An arginine on a loop near the N terminus marked this binding site, its positive charge set beside a stretch of small and hydrophobic residues. The target was an IclR-ED domain-containing protein from Nocardioidaceae, and the binder was a nanobody. All structures and all gains or losses in binding were computed, and none was checked by experiment.

Target sequence: MHSPVGRRLPAYSTALGRAILAEHPADVREALVPDAIDPITTHTVTERDAVLAIIDKAADLGYAAESDESCIGVRCFGVALPFARPAIDGLSVAVPMSRLDGAREDFIIETLLSVKARLSMEFAHSVR

Starting nanobody, numbered sequentially along the chain: EVQLVESGGGLVQAGGSLRLSCVASGISISNDVLAWYRQPPGNERDWVATINGDKLYYADSVKGRFTVSRDNAKNTLYLQMNSLEPEDTATYYCWDQTNLIWGQGTLVTVSS

Modelled complex:
């Protein structure tokens, strides 16, 4: 687990957690997102079906991203790591939105997906 | 330090019962989405049951035989397993999904 020490944020409201949840089957994900979601910020998505749709999209893309939901002015990106099935770990990047443009965002996403893809291939060949 | 510790596993005959416990320390689990998973020997972890607010969810393979519950005063998640079958043999893990914390597992072996 690579979450920050001290203050744990709900997985279903973070890019990291959503990326990890996206590795679960869709019917299991529905069991894992609560009906009542407490906001972390004024921008936190609190409708269950909207959160599930975000996780579904993360499953399709291979990564999750969110803006302002865990920290105002910050955009986060996350991918699940392949060291267990279902995934239990992830990697995330948090960037102040004032320092982010389209090229930097694309670079971050591509880098995260590259790391995930490389580790998935090595894990499948090396260990169970 | 935050951890989940499972207990209650062991060897049981088919048709028997076991109650698994998952004790949390360092956090309160009373408002969390909590789940049980199991990993049969040589296989991936499979979802077993979830407690999510007032809602309880079960995998089809365990419906009617297993019951998940929570005791907030003891900060403990339970899995009552009845009518056990050899196919239920696995290491059972508890998961605090809200905080992404897994326990270390407890082995259940069901003999025929």
């Amino acid at each position: 687990m690579h979450s920050p020490v001290g203050r744990r944020l709900p997985a279903y409201s973070t890019a990291l957690g959503r990326a990890i949840l996206a590795e679960h089957p869709a019917d299991v994900r529905e069991a894992l997102v609560p009906d009542a979601i407490d906001p972390i910020t004024t921008h936190t998505v609190t409708e269950r079906d909207a959160v599930l749709a975000i996780i579904d999209k993360a499953a399709d893309l291979g990564y999750a991203a969110e803006s302002d939901e865990s920290c105002i002015g910050v955009r986060c990106f996350g991918v699940a790591l392949p060291f267990a099935r279902p995934a239990i770990d992830g990697l995330s990047v948090a960037v102040p939105m004032s320092r982010l443009d389209g090229a930097r965002e694309d670079f971050i996403i591509e880098t995260l997906l590259s790391v995930k893809a490389r580790l998935s291939m090595e894990f499948a060949h090396s260990v169970r | 330090e935050v951890q989940l510790v499972e207990s209650g596993g062991g060897l049981v005959q088919a048709g028997g019962s076991l109650r698994l416990s998952c004790v949390a320390s360092g956090i309160s689990i009373s408002n969390d989405v909590l789940a049980w998973y199991r990993q049969p020997p040589g296989n991936e972890r499979d979802w077993v049951a979830t407690i999510n607010g007032d809602k309880l969810y079960y995998a089809d393979s365990v419906k009617g035989r297993f019951t998940v519950s929570r005791d907030n005063a003891k900060n403990t998640l339970y899995l009552q397993m009845n009518s056990l079958e050899p196919e239920d043999t696995a290491t059972y893990y508890c998961w605090d999904q809200t905080n992404l914390i897994w326990g270390q597992g407890t082995l259940v072996t069901v003999s025929s």

At the outset, the binder's CDR3 lay against target R8, P10, A11, I20, L21 and L32. CDR2 met target A31 through D35, while the framework reached H24, V28, R85 and I88. This design served as the current lead.

The first step changed L to I at position 100 in CDR3, and the predicted effect was negative. Isoleucine kept leucine's contacts with target A11 and I20 and added L16, so the contacts did not explain the loss. Branching nearer the backbone may have suited the loop less well.

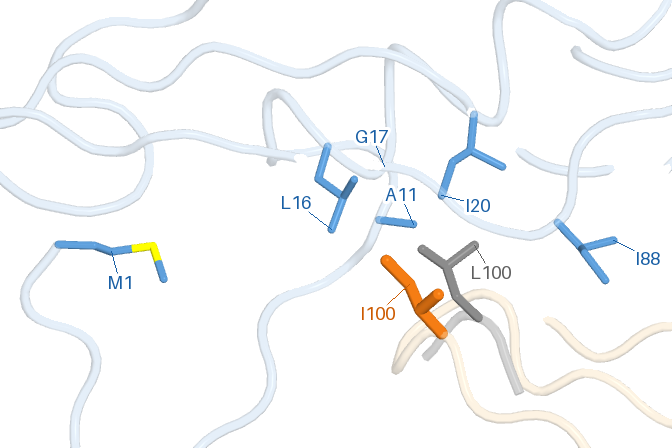
L to I at position 100 near target A11, L16 and I20, with the old side chain gray, the new one orange and target residues blue. Dashes in these pictures mark polar contacts in a single prediction; the text goes by what most predictions agree on, which may be fewer bonds.

Three CDR2 substitutions, T to V at position 50, K to R at 55 and Y to F at 57, left predicted binding about the same. V50 added target L32 to its A31 contact, and F57 still rested on A31. R55 preserved the salt bridge to target D35 but approached the like charge of target R48. Small effects may have cancelled, and the current lead stayed.

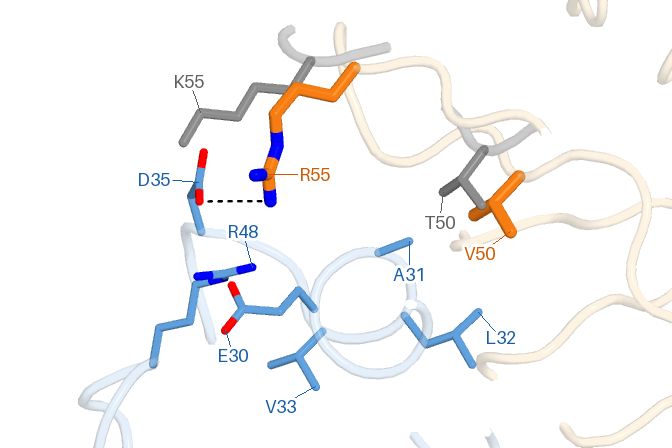
T to V at position 50 and K to R at 55, with target A31, L32, D35 and R48.

With T to D at position 98 in CDR3, the design came out ahead in the prediction. Threonine had touched target P10 and made a backbone hydrogen bond with A11. Aspartate formed a salt bridge with target R8, a hydrogen bond to Y12 and a backbone bond with L9, while binder Q97 took over the bond to A11. Pairing an acid with the arginine probably outweighed the contacts lost between binder W95 and H24 and between binder L100 and I20. This became the current lead.

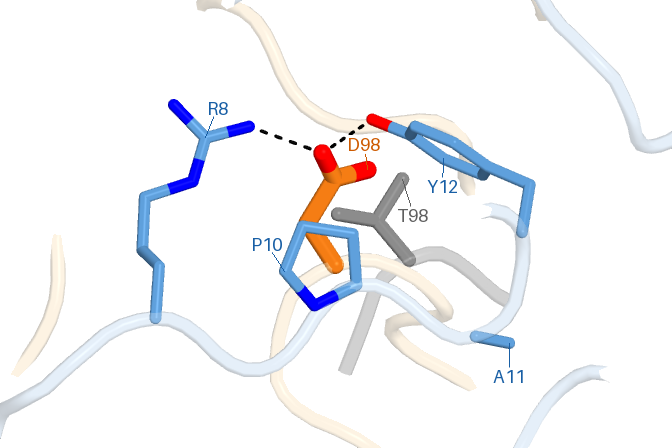
T to D at position 98, with target R8, P10, A11 and Y12.

Changing Y to W at position 57 and N to Q at 99 had a strongly negative predicted effect. Y57 had leaned on target A31, and N99 had only grazed R8 and L9. Both replacements were larger, but the variant could not be placed reliably on the target, leaving the cause open.

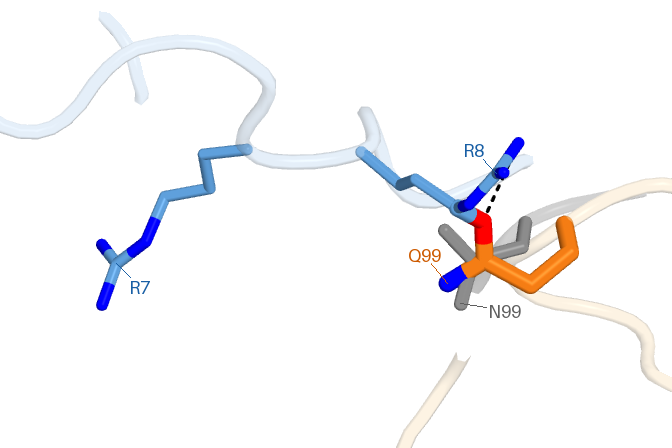
N to Q at position 99, with target R7 and R8.

The next step, N to L at position 31 in CDR1 and D to E at 98, came out behind in the prediction. L31 made no stable contact where asparagine had brushed target R8. E98 kept the bonds to target L9 and Y12 but lost the R8 salt bridge. The longer acid may have misplaced its charge, though neither substitution was tested alone.

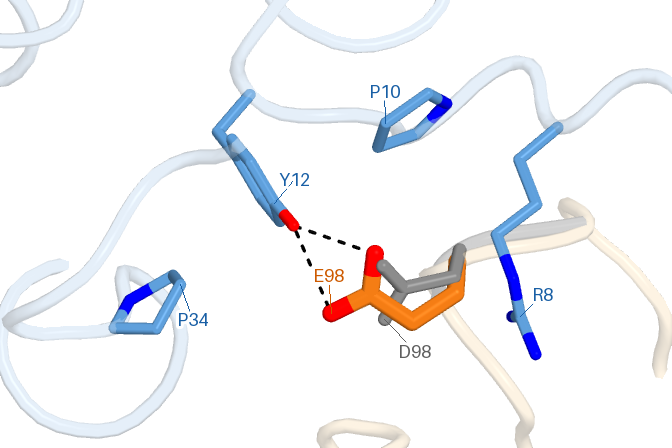
D to E at position 98, with target R8, P10 and Y12.

The predicted effect was negative for T to V at position 50 with L to I at 100. V50 touched target A31 and L32 just as threonine did in the current lead, while I100 kept A11 but lost L16. In the framework, binder R45 lost its backbone bond with target R85, and W47 left A31. The result agreed with the earlier preference for leucine at 100.

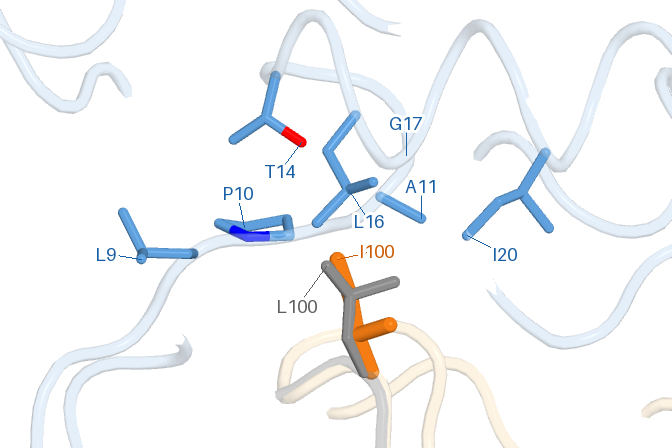
L to I at position 100, with target A11, L16 and I20.

Substituting K to S at position 55 and Q to E at 97 put the design far behind in the prediction, without a dependable binding arrangement. Serine could not replace lysine's salt bridge to target D35. Q97 had sat among target A11, Y12 and L32 and hydrogen-bonded to the L32 backbone, a largely nonpolar setting in which a charge would plausibly be costly.

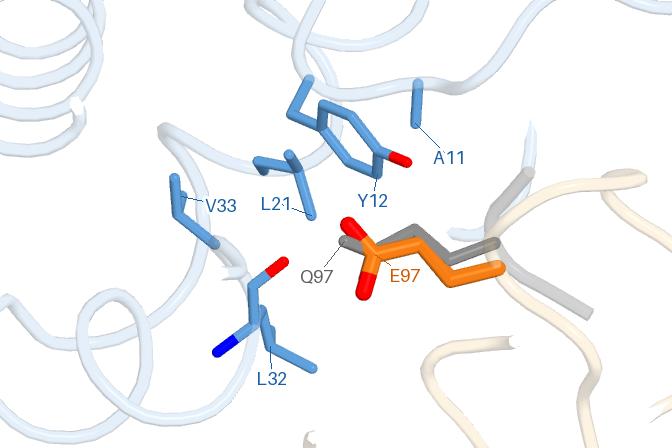
Q to E at position 97, with target A11, Y12, L21 and L32.

For Y to I at position 57 with N to D at 99, the predicted effect was strongly negative, and the complex was too uncertain to interpret. The pair removed the aromatic ring against target A31 and added an acid near R8. Proximity to that arginine was evidently no guarantee of success, although position 57 could have been responsible.

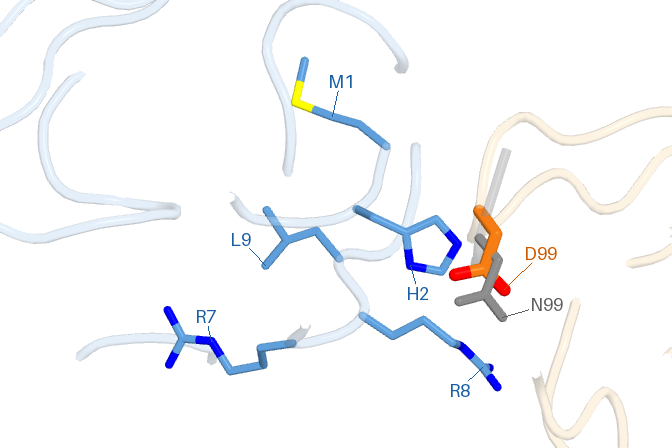
N to D at position 99, with target R7, R8 and L9.

K to R at position 55 together with L to R at 100 also fell far behind in the prediction, with no trustworthy placement. R55 had been tolerated earlier, so suspicion fell on position 100, where a charged side chain replaced a leucine nestled against target A11 and L16.

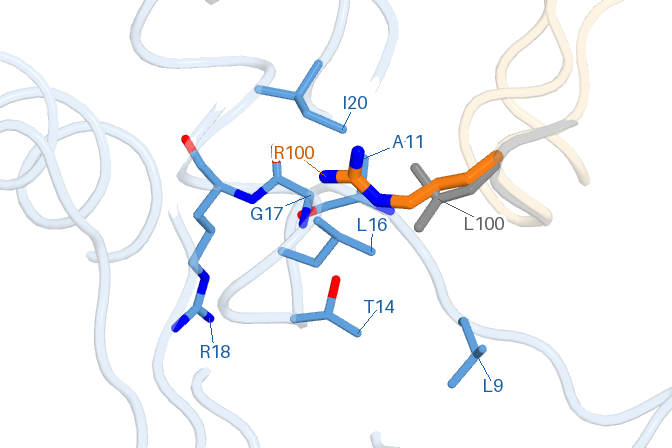
L to R at position 100, overlaid on the earlier design's pose, with target A11, L16, G17 and I20.

A single substitution, N to Q at position 52 in CDR2, had a large negative predicted effect. Asparagine had hydrogen-bonded to the backbone of target A31 and V33. Glutamine kept only the contact with P34, suggesting that its amide reached too far for bonds that mattered in this design.

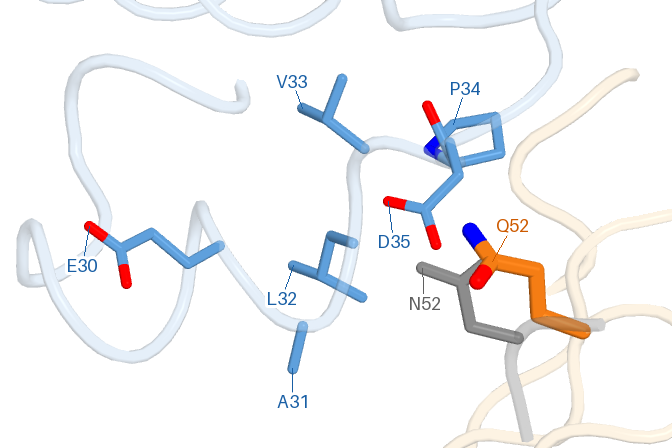
N to Q at position 52, with target A31, V33 and P34.

A to L at position 35 in CDR1 came out far behind in the prediction. Alanine had made only glancing contact with target L32, and the leucine variant could not be positioned with confidence. There may have been no room for a larger side chain.

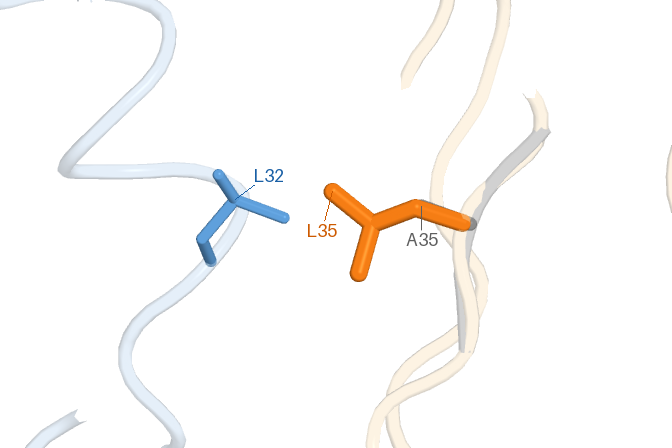
A to L at position 35, overlaid on the earlier design's pose, with target L32.

Combining S to T at position 28, D to N at 32 and N to S at 99 gave a negative predicted effect. Position 28 stayed clear of the target, and S99 touched target R8. Neutralizing binder D32 in CDR1 removed its salt bridge to R8, a plausible cause, although binder Q97 also lost its backbone bond with A11 amid other shifts.

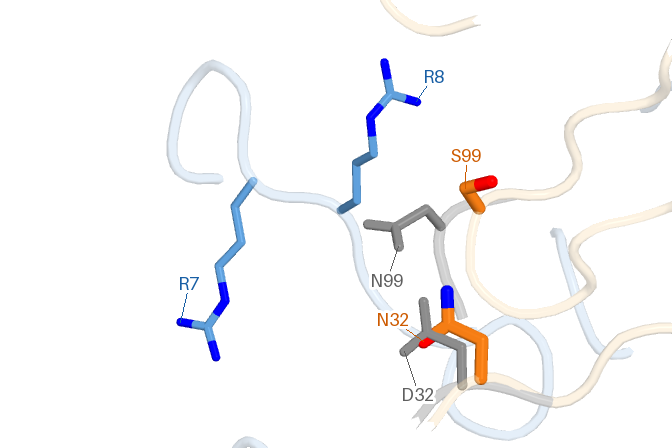
D to N at position 32 and N to S at 99, with target R7 and R8.

The step that joined N to Q at position 52, Q to L at 97 and D to T at 98 came out far ahead in the prediction. L97 kept the backbone bond with target A11 and laid a hydrophobic side chain against L32. Q52 again lost its hydrogen bonds, but binder T50 now bonded to the A31 backbone. T98 kept only the hydrogen bond to target Y12, while binder V33 gained Y12 and W95 gained I20. Since the other two choices had each fared worse in earlier designs, leucine was the likeliest source of the gain, though it was never isolated. All three were carried into the current lead.

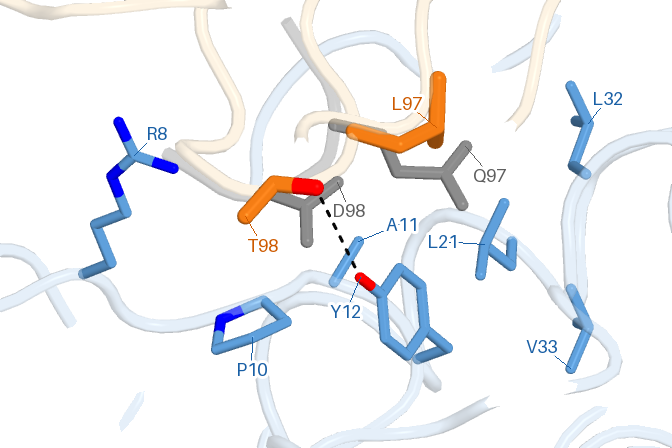
Q to L at position 97 and D to T at 98, with target R8, A11, Y12 and L32.

The predicted effect of D to E at position 32, Q to L at 52 and Y to V at 57 was strongly negative. D32 had no lasting contact in the current lead, whereas Q52 had touched target P34 and Y57 had covered A31. No reliable complex emerged, so losing the ring at 57 was only one possible explanation.

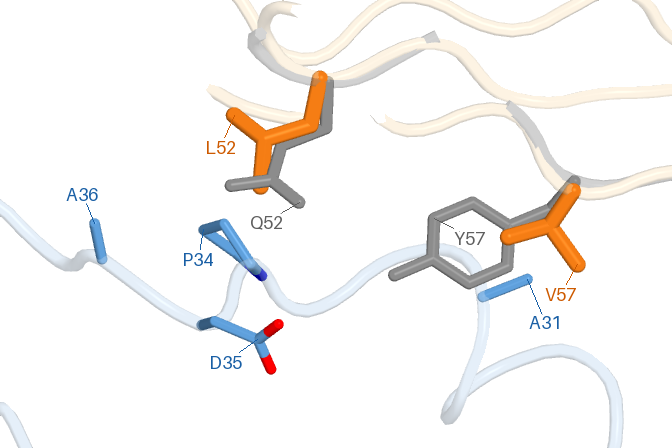
Q to L at position 52 and Y to V at 57, overlaid on the earlier design's pose, with target A31, P34 and D35.

D to E at position 32, V to T at 33 and Y to F at 57 came out behind in the prediction. E32 gained a salt bridge to target R8, and F57 held on to A31. However, T33 only skimmed target Y12, L32 and P34, where valine had fitted closely, and binder T98 lost its bond to Y12. A polar group may have suited that hydrophobic patch poorly.

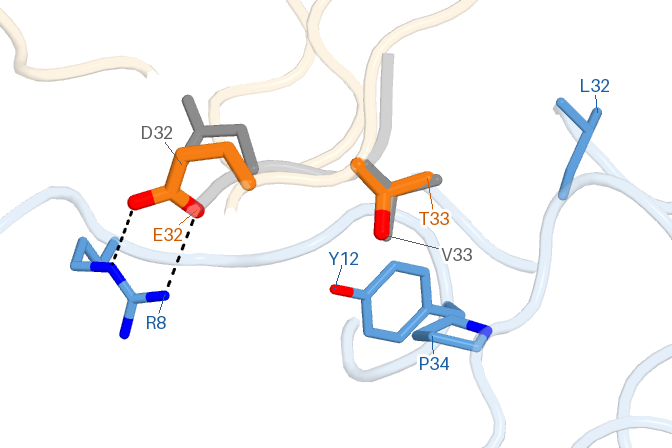
D to E at position 32 and V to T at 33, with target R8, Y12, L32 and P34.

For T to D at position 98 with N to S at 99, the predicted effect was positive. D98 restored the salt bridge to target R8 and the backbone bond with L9, and kept the bond to Y12. S99 only brushed R7 and L9, where asparagine had rested on R8. Binder L100 exchanged target I20 for L9 and G17. Aspartate's earlier success made it the probable contributor, and both substitutions were kept.

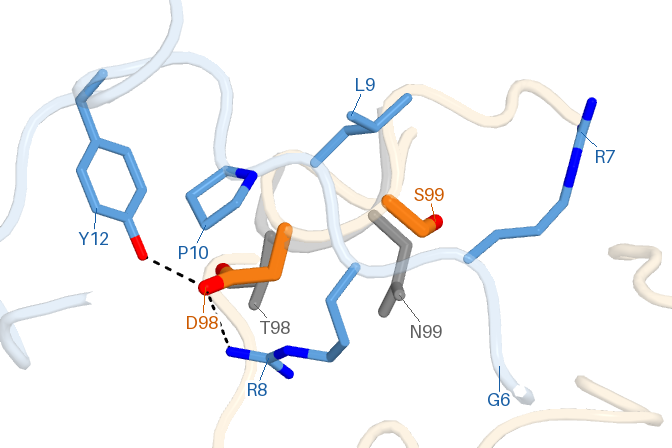
T to D at position 98 and N to S at 99, with target R7, R8, L9 and Y12.

That design was the best overall, far ahead of the start in the prediction and with a confidently modelled interface. It carried N to Q at position 52, Q to L at 97, T to D at 98 and N to S at 99.

Final sequence: EVQLVESGGGLVQAGGSLRLSCVASGISISNDVLAWYRQPPGNERDWVATIQGDKLYYADSVKGRFTVSRDNAKNTLYLQMNSLEPEDTATYYCWDLDSLIWGQGTLVTVSS

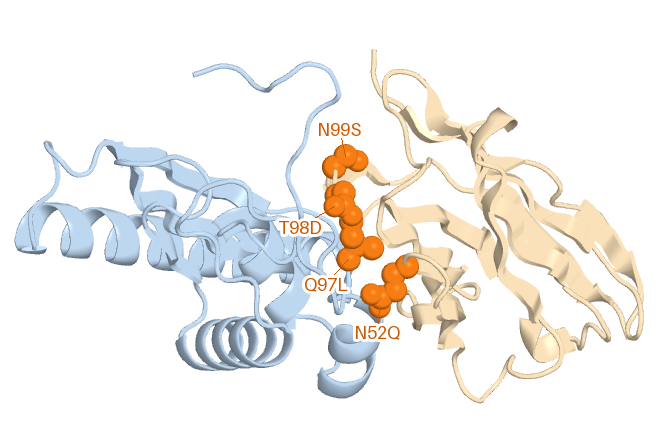
The final complex, with the target pale blue, the binder pale orange and side chains that differ from the start as orange spheres.

The predictions favored a binder that met target R8 with aspartates at 98 and 32, and covered the nonpolar surface around A11, L16, L32 and P34 with leucines at 97 and 100 and valine at 33. They were consistent with keeping a positive charge at 55 for target D35, an aromatic ring at 57 over A31, and the contacts of binder Y37, R45, W47, W95 and W102 with target H24, R85, V28, I20 and I88. Glutamine at 52 was costly alone and succeeded only alongside other changes. The predictions argued against bulk at 35 and isoleucine at 100 and, less directly, against glutamate at 98, threonine at 33 and charge at 97 or 100.